The starting design was an 81-residue minibinder of three helices, modelled against a bacterial GIY-YIG nuclease family protein (possibly just one domain of it).

Target: MERDTYKYHLKQGRKVVHKGITDDLDRREIEHQRNYPGARIQQVGRRTSRTAALKWEREGGKRSYRK

Starting design: SKKEEERLLEEGDERENDYSSVFAELKERLSGSPAKLRLLESKQQRLNAFLDRAEKESPRAYYRAVGIVERIAERIEREYQ

Helix 1 made most of the contacts, running from the target's M1 past A52 and W56 to R63 and S64. Acidic binder side chains met three arginines on target loops: D13 and E55 paired with R3; E16, D52 and E55 with R46; and E25 and E77 with R63. All structures and outcomes here were computed, and none was measured in a laboratory. Each step mutated the best design so far, called the parent, and was compared with it. Mutations always refer to the binder.

## Step 1: E16A/D18E/S21A

In helix 1, E16 had formed a salt bridge with target R46, while D18 hydrogen-bonded to the S64 backbone and S21 to W56 and the G61 backbone. With E16A/D18E/S21A in place, the target was predicted to be engaged less well than by the parent. No reliable pose emerged. The alanines may have cost useful polar contacts, but the three effects could not be separated.

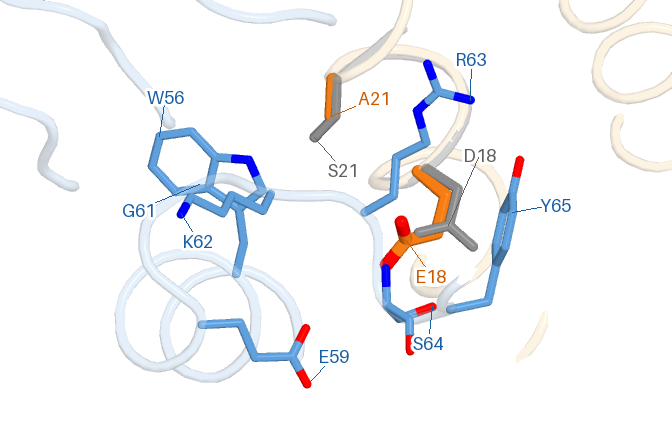
D18E and S21A laid onto the parent's pose near target W56, G61 and S64, with old side chains gray, new ones orange and target residues blue. Only one of the repeated predictions is pictured each time, with dashes for its possible hydrogen bonds; some don't hold up in repeat predictions, and the text doesn't count them.

## Step 2: L9W/S20Y/E55T/E77Y

L9 and S20 had rested against target M1 and V44, while E55 paired with R3 and R46, and E77 with R63. If L9W/S20Y/E55T/E77Y were made, the prediction suggested, binding would be severely compromised. The variant could not be placed with confidence. Adding three bulky rings while removing two acids may have been more than the interface could accommodate.

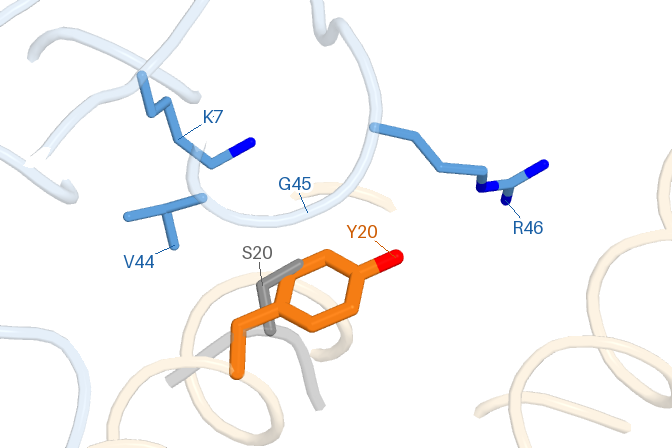
S20Y beside target K7, V44, G45 and R46.

## Step 3: D18F/E25Y/K27T/E74F

D18 had bonded to the target's S64 backbone and E25 to R63; K27 and E74 had no steady partners. D18F/E25Y/K27T/E74F yielded a binder expected to grip far less firmly than the parent. Its pose was uncertain, though aromatic rings plausibly made poor substitutes for acids beside this polar, basic loop.

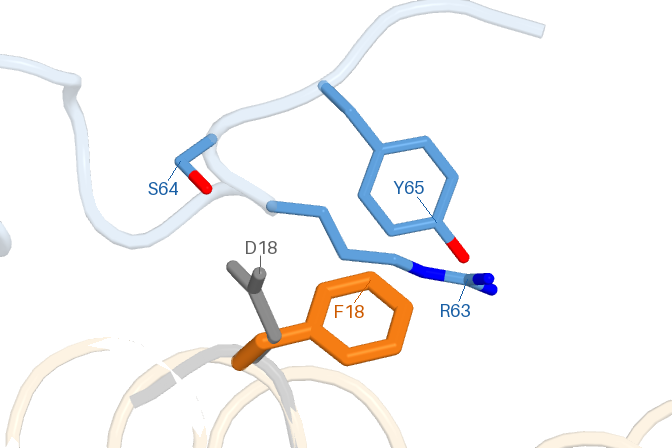
D18F laid onto the parent's pose near target R63, S64 and Y65.

## Step 4: E10I/D18E/A24Q/Y62Q

E10 had touched target M1 and T51 and hydrogen-bonded to S49, and D18 had bonded to the S64 backbone. A24 grazed target H9 and V44, while Y62, in helix 3, lay against R3. For mutant E10I/D18E/A24Q/Y62Q, predicted binding was greatly enhanced, and it became the parent.

The pose shifted. I10 settled against target A52 and K55, E18 hydrogen-bonded to S64 and the Y65 backbone, and Q24 reached Q42 and R63. Q62 only brushed target R3, which also lost its salt bridge to binder D13. Isoleucine probably suited the nonpolar surface of an alanine and a lysine's carbon chain, and the longer side chains at 18 and 24 offered more reach, but no single mutation could take the credit.

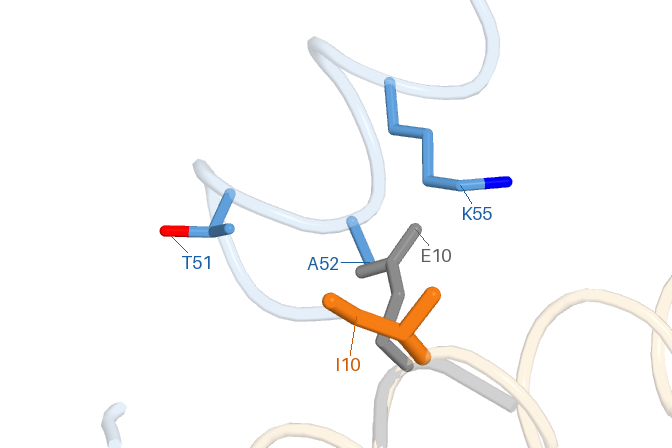
E10I near target T51, A52 and K55, with the old binder laid onto the new pose.

## Step 5: S20D/Q24F/Q62Y/A73V

Q24 had leaned on target Q42 and R63. S20 skimmed target G45 and R46, Q62 skimmed R3, and A73 had no steady contact. Following S20D/Q24F/Q62Y/A73V, the modelled complex showed greatly impaired binding. D20 paired with target K7, F24 met H9 and Y62 returned to R3, but the pose moved and I10 left A52 and K55. The new contacts apparently did not repay that displacement.

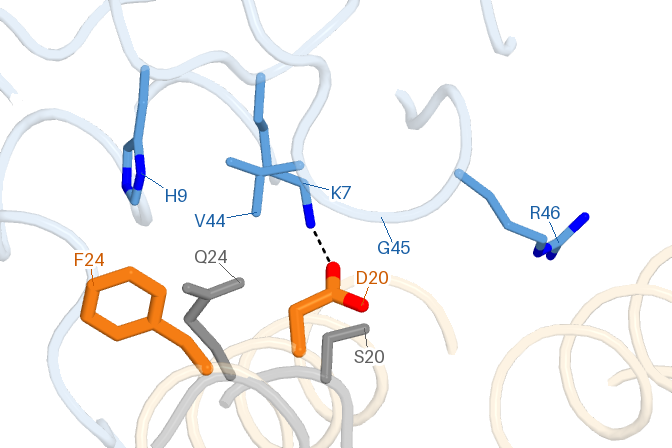
S20D and Q24F near target K7, H9 and V44, with the parent laid onto the new pose.

## Step 6: S20D/S21H/Y80F

S20 had lain at the fringe of target G45 and R46, and S21 against R63; Y80 had no regular partner. With S20D/S21H/Y80F in place, computed engagement was worse than the parent's. D20 bonded to the target's G45 backbone and R63, and H21 touched R63 and S64. However, binder Q24 and E28 lost R63, so the new side chains may merely have displaced its existing partners.

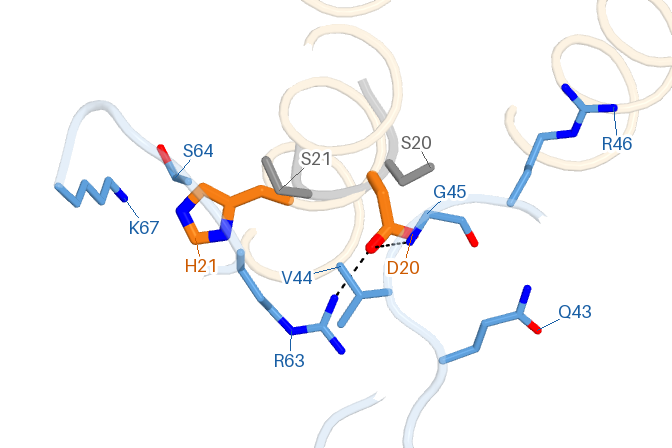
S20D and S21H beside target G45, R63 and S64.

## Step 7: I10E/Q24K/A61R

I10 had covered target A52 and K55, Q24 had touched Q42 and R63, and A61 made no lasting contact. If I10E/Q24K/A61R were made, binding was expected to suffer badly. No dependable pose was found. Losing the nonpolar contact and bringing a lysine near target R63 were both possible causes.

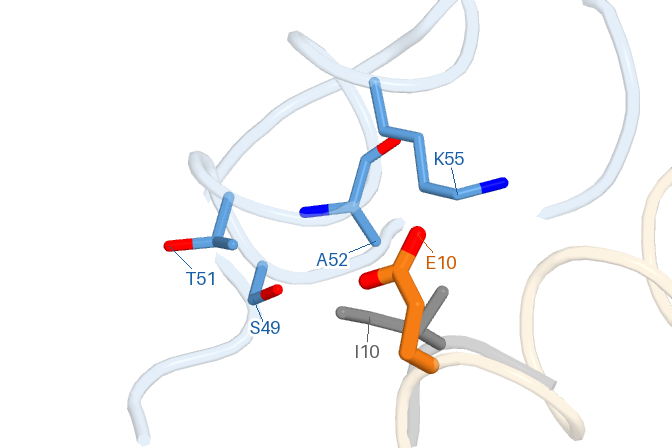
I10E laid onto the parent's pose near target S49, T51, A52 and K55.

## Step 8: L9S/E28K/D52E/E74D

L9 had nestled against target M1, R3 and S49. E28 and D52 paired with target R63 and R46 respectively, and E74 was unpartnered. L9S/E28K/D52E/E74D yielded a binder with a much weaker predicted grip. D74 found target R66, but both earlier salt bridges vanished, S9 kept only M1, and I10 slid off its patch as the pose shifted. The smaller residue at 9 and reversed charge at 28 may have loosened helix 1 at both ends.

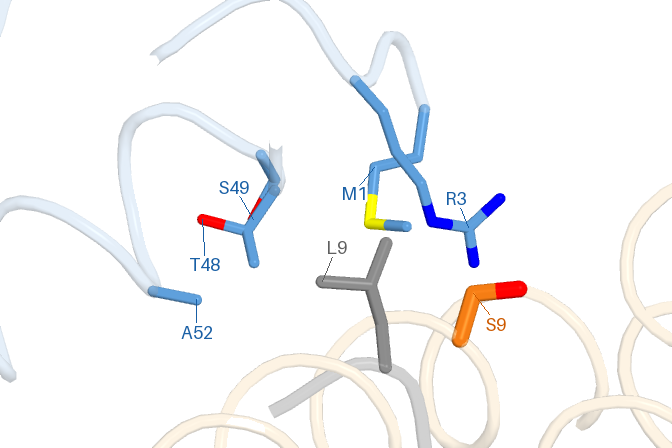
L9S beside target M1, R3 and S49.

## Step 9: L9F/D13W/E25W/L51Y

D13 had formed a salt bridge with target K7 and a hydrogen bond with T48. L9 touched target M1, R3 and S49, L51 lay on R46, and E25 grazed R63. For mutant L9F/D13W/E25W/L51Y, computed binding was sharply diminished. W13 lay against target M1, S49 and A52, and F9 against M1, while W25 and Y51 made only glancing contacts. Aromatic bulk seemingly could not replace the lost polar bonds and close fit.

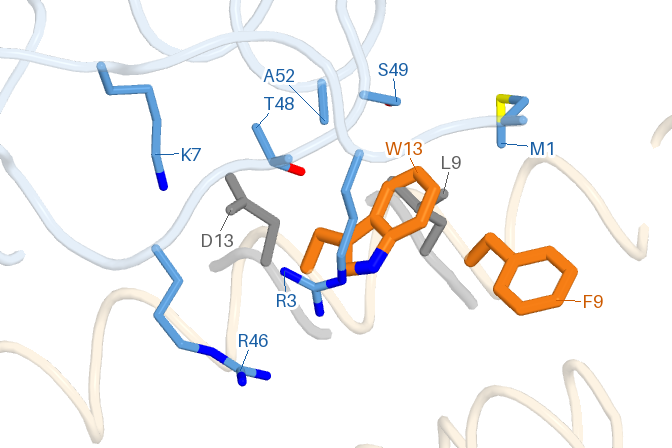
D13W and L9F near target M1, K7, S49 and A52.

## Step 10: D13E/N17D/E18I/Q24N

D13 and N17 had shared target K7, E18 had bonded to S64 and Y65, and Q24 had touched Q42 and R63. Following D13E/N17D/E18I/Q24N, predicted binding was heavily impaired, and no trustworthy pose remained. Isoleucine could not supply glutamate's side-chain hydrogen bonds, and the three subtler mutations may have upset contacts that depended on length or a hydrogen-bonding amide.

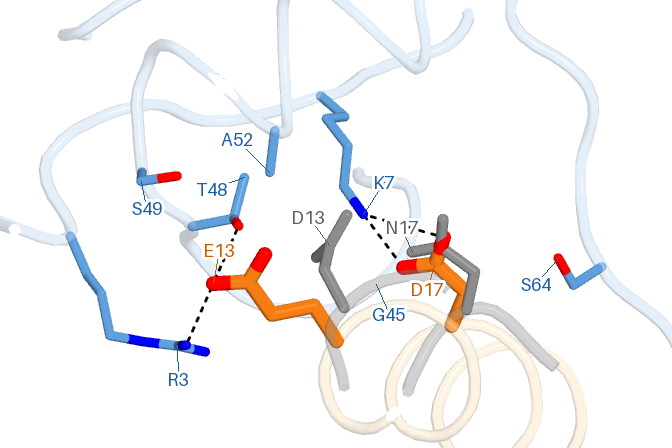
D13E and N17D near target K7, T48 and A52.

## Step 11: E25N/R60E/E74D

E25 had only brushed target R63, and R60 and E74, in helix 3, had no steady contacts. With E25N/R60E/E74D in place, the target was predicted to be engaged better, and this variant became the parent.

N25 hydrogen-bonded to target R63, D74 formed a salt bridge with R66, and Q62 gained a hydrogen bond to R3, although some packing was lost elsewhere. E60 stayed unpartnered but made the binder more negative, which may have suited this basic site. The individual contributions remained unresolved.

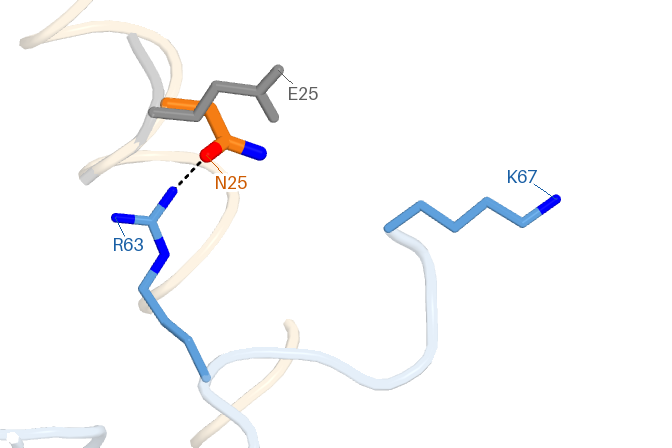
E25N beside target R63 and K67.

## Step 12: N25A/L37E/Q44E/Y80F

N25 had hydrogen-bonded to target R63, whereas binder L37, Q44 and Y80 made no consistent target contact. If N25A/L37E/Q44E/Y80F were made, modelled binding would be greatly compromised. None of the new residues engaged the target, and Q62 lost its bond to target R3. Removing the amide at 25 was one plausible cause, but the other mutations could have disturbed the binder's own helices.

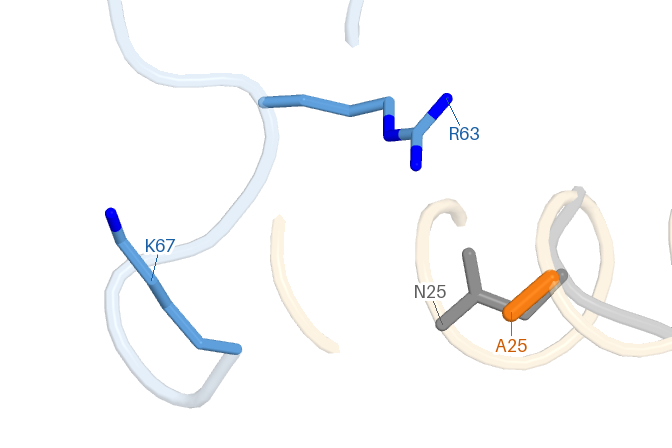
N25A beside target R63 and K67.

## Step 13: D13Q/S20D/N25K/Q62I

D13 had paired with target K7, S20 had skimmed G45, and N25 and Q62 had hydrogen-bonded to R63 and R3. D13Q/S20D/N25K/Q62I yielded a binder predicted to hold far less firmly. Without a convincing pose, only chemistry suggested why: Q13 lacked the charge for a salt bridge, I62 lacked a polar tip, and K25 risked repelling target R63.

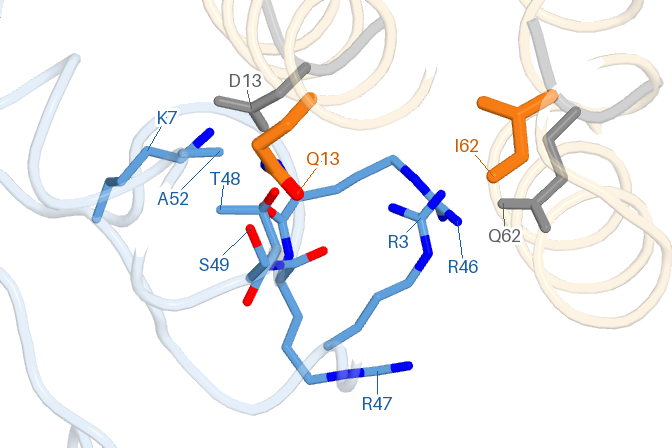
D13Q and Q62I laid onto the parent's pose near target R3, K7 and T48.

## Step 14: L9I/S21H/N25E

L9 had rested on target M1 and S49, S21 had grazed R63 and S64, and N25 had bonded to R63. For mutant L9I/S21H/N25E, predicted binding fell steeply. H21 settled against target W56 and G61 through R63, but I9 and E25 scarcely reached the target. In the shifted pose, I10 lost target A52 and K55, and D13 lost K7. Accommodating histidine may have drawn helix 1 out of position.

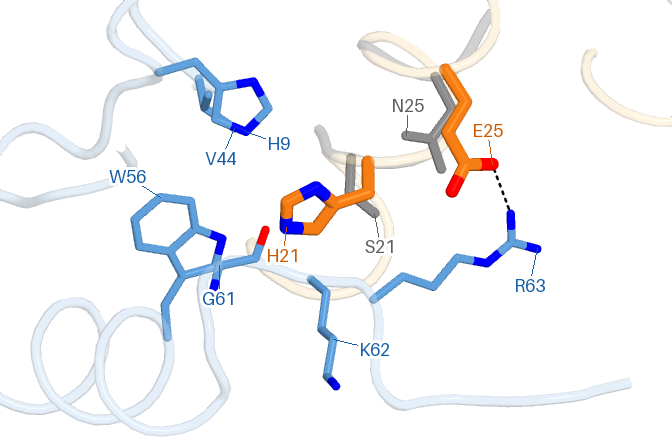
S21H and N25E near target W56, G61 and R63, with the parent laid onto the new pose.

## Step 15: N48E/L51S/D52W

These helix 2 residues had all held target R46: N48 through a backbone hydrogen bond, L51 by packing and D52 by a salt bridge. Following N48E/L51S/D52W, the computed complex showed severely impaired binding. The binder sat differently, with none of the three in steady contact. This suggested that the group around that arginine had helped set its orientation.

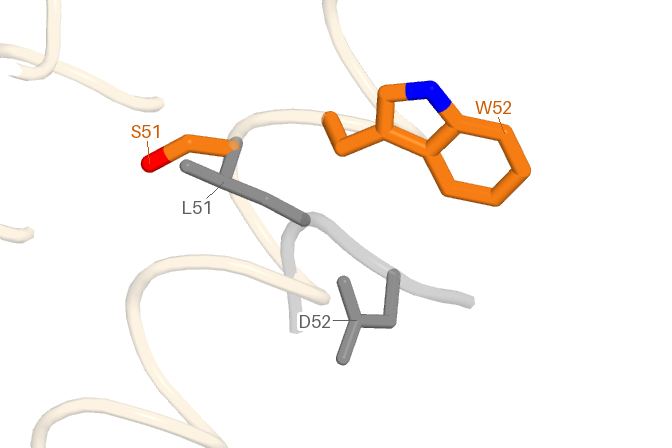
L51S and D52W, with the parent laid onto the new pose and no target residues drawn.

## Step 16: E6Q/E18D/E55R

E6 had touched target T51, E18 had engaged S64 through R66, and E55 had bridged R3, R46 and R47. With E6Q/E18D/E55R in place, predicted engagement was far worse. The binder took another pose, in which all three positions lacked partners. An arginine facing three target arginines was probably repelled, and the shorter D18 may also have lacked reach.

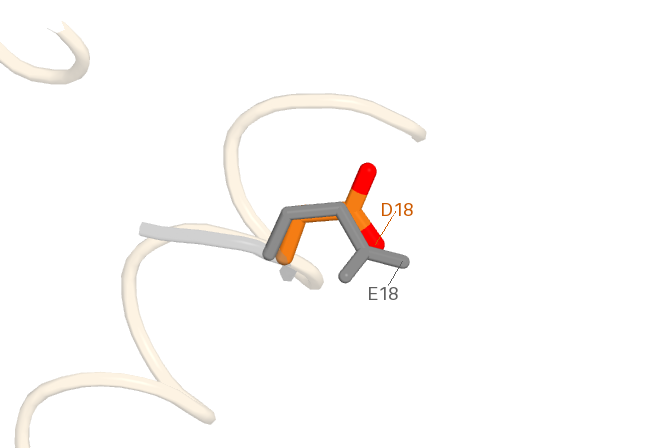
E18D, with the parent laid onto the new pose and no target residues drawn.

## Step 17: E16R/E28Q/E77R

All three glutamates had formed salt bridges: E16 with target R3 and R46, E28 with R63, and E77 with R66. If E16R/E28Q/E77R were made, binding was expected to weaken drastically. The modelled binder adopted a different pose without any of those pairings, probably because two new positive charges and three lost acids suited this basic surface poorly.

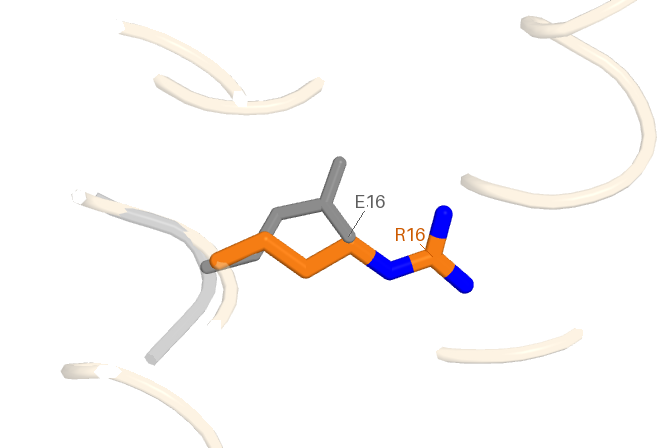
E16R, with the parent laid onto the new pose and no target residues drawn.

## Step 18: S20T/E55Y/Q62S/D74Y

S20 had brushed target G45, E55 had bridged R3, R46 and R47, Q62 had bonded to R3, and D74 had paired with R66. S20T/E55Y/Q62S/D74Y yielded a binder predicted to grip about as firmly as the parent, which was retained. T20 hydrogen-bonded to the target's G45 backbone, Y55 lay against R3 and Y74 against R66, while S62 lost contact. Tyrosine rings can pack well against arginine, which, with the new hydrogen bond, may have offset the lost salt bridges.

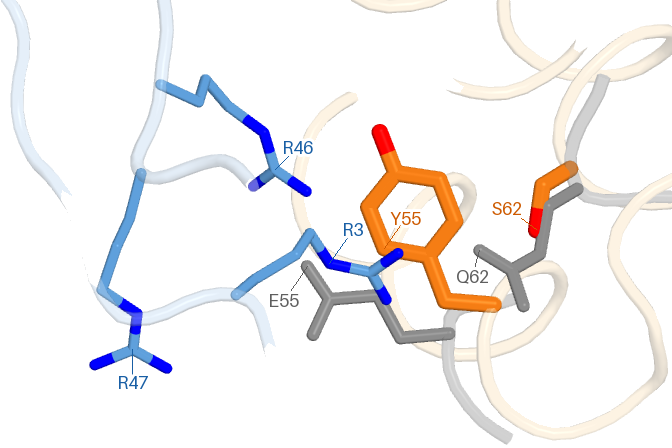
E55Y and Q62S near target R3, R46 and R47.

## What the predictions favored

The best design came from step 11 and carried E10I/D18E/A24Q/E25N/R60E/Y62Q/E74D. Its interface was confidently modelled, and its predicted binding was far better than the starting design's.

Final design: SKKEEERLLIEGDERENEYSSVFQNLKERLSGSPAKLRLLESKQQRLNAFLDRAEKESPEAQYRAVGIVERIADRIEREYQ

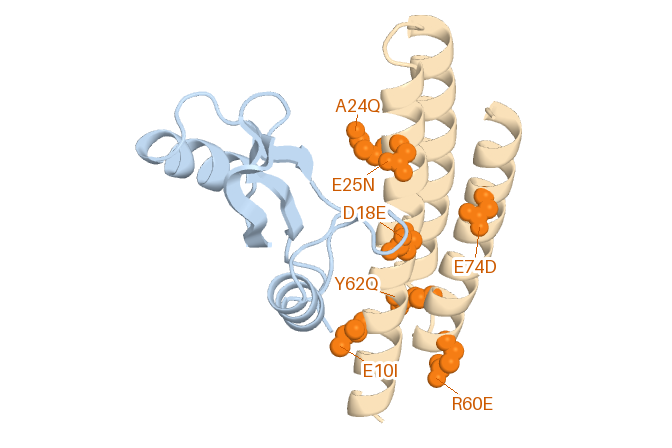
The final complex, with the target pale blue, the binder pale orange and side chains that differ from the start as orange spheres.

The predictions favored an acidic, polar binder face with a few well-placed aliphatic residues. On helix 1, that meant leucine at 9 against target M1 and S49, isoleucine at 10 against A52 and K55, and aspartate at 13 with asparagine at 17 for K7. Glutamate at 16 served target R3 and R46, glutamate at 18 reached S64 and Y65, and amides at 24 and 25 joined an acid at 28 around R63. On the other helices, L51 and D52 held target R46, and E77 paired with R66.

Positions 55 and 74 accepted either acids or, in one combination, tyrosines, alongside threonine at 20 and serine at 62. Because mutations always came in groups, these preferences were inferences. The predictions argued against positive charges facing the target's arginines, bulky rings along the contact face of helix 1, stripping the partners of target R46, and new contacts gained at the cost of moving binder I10 off its patch.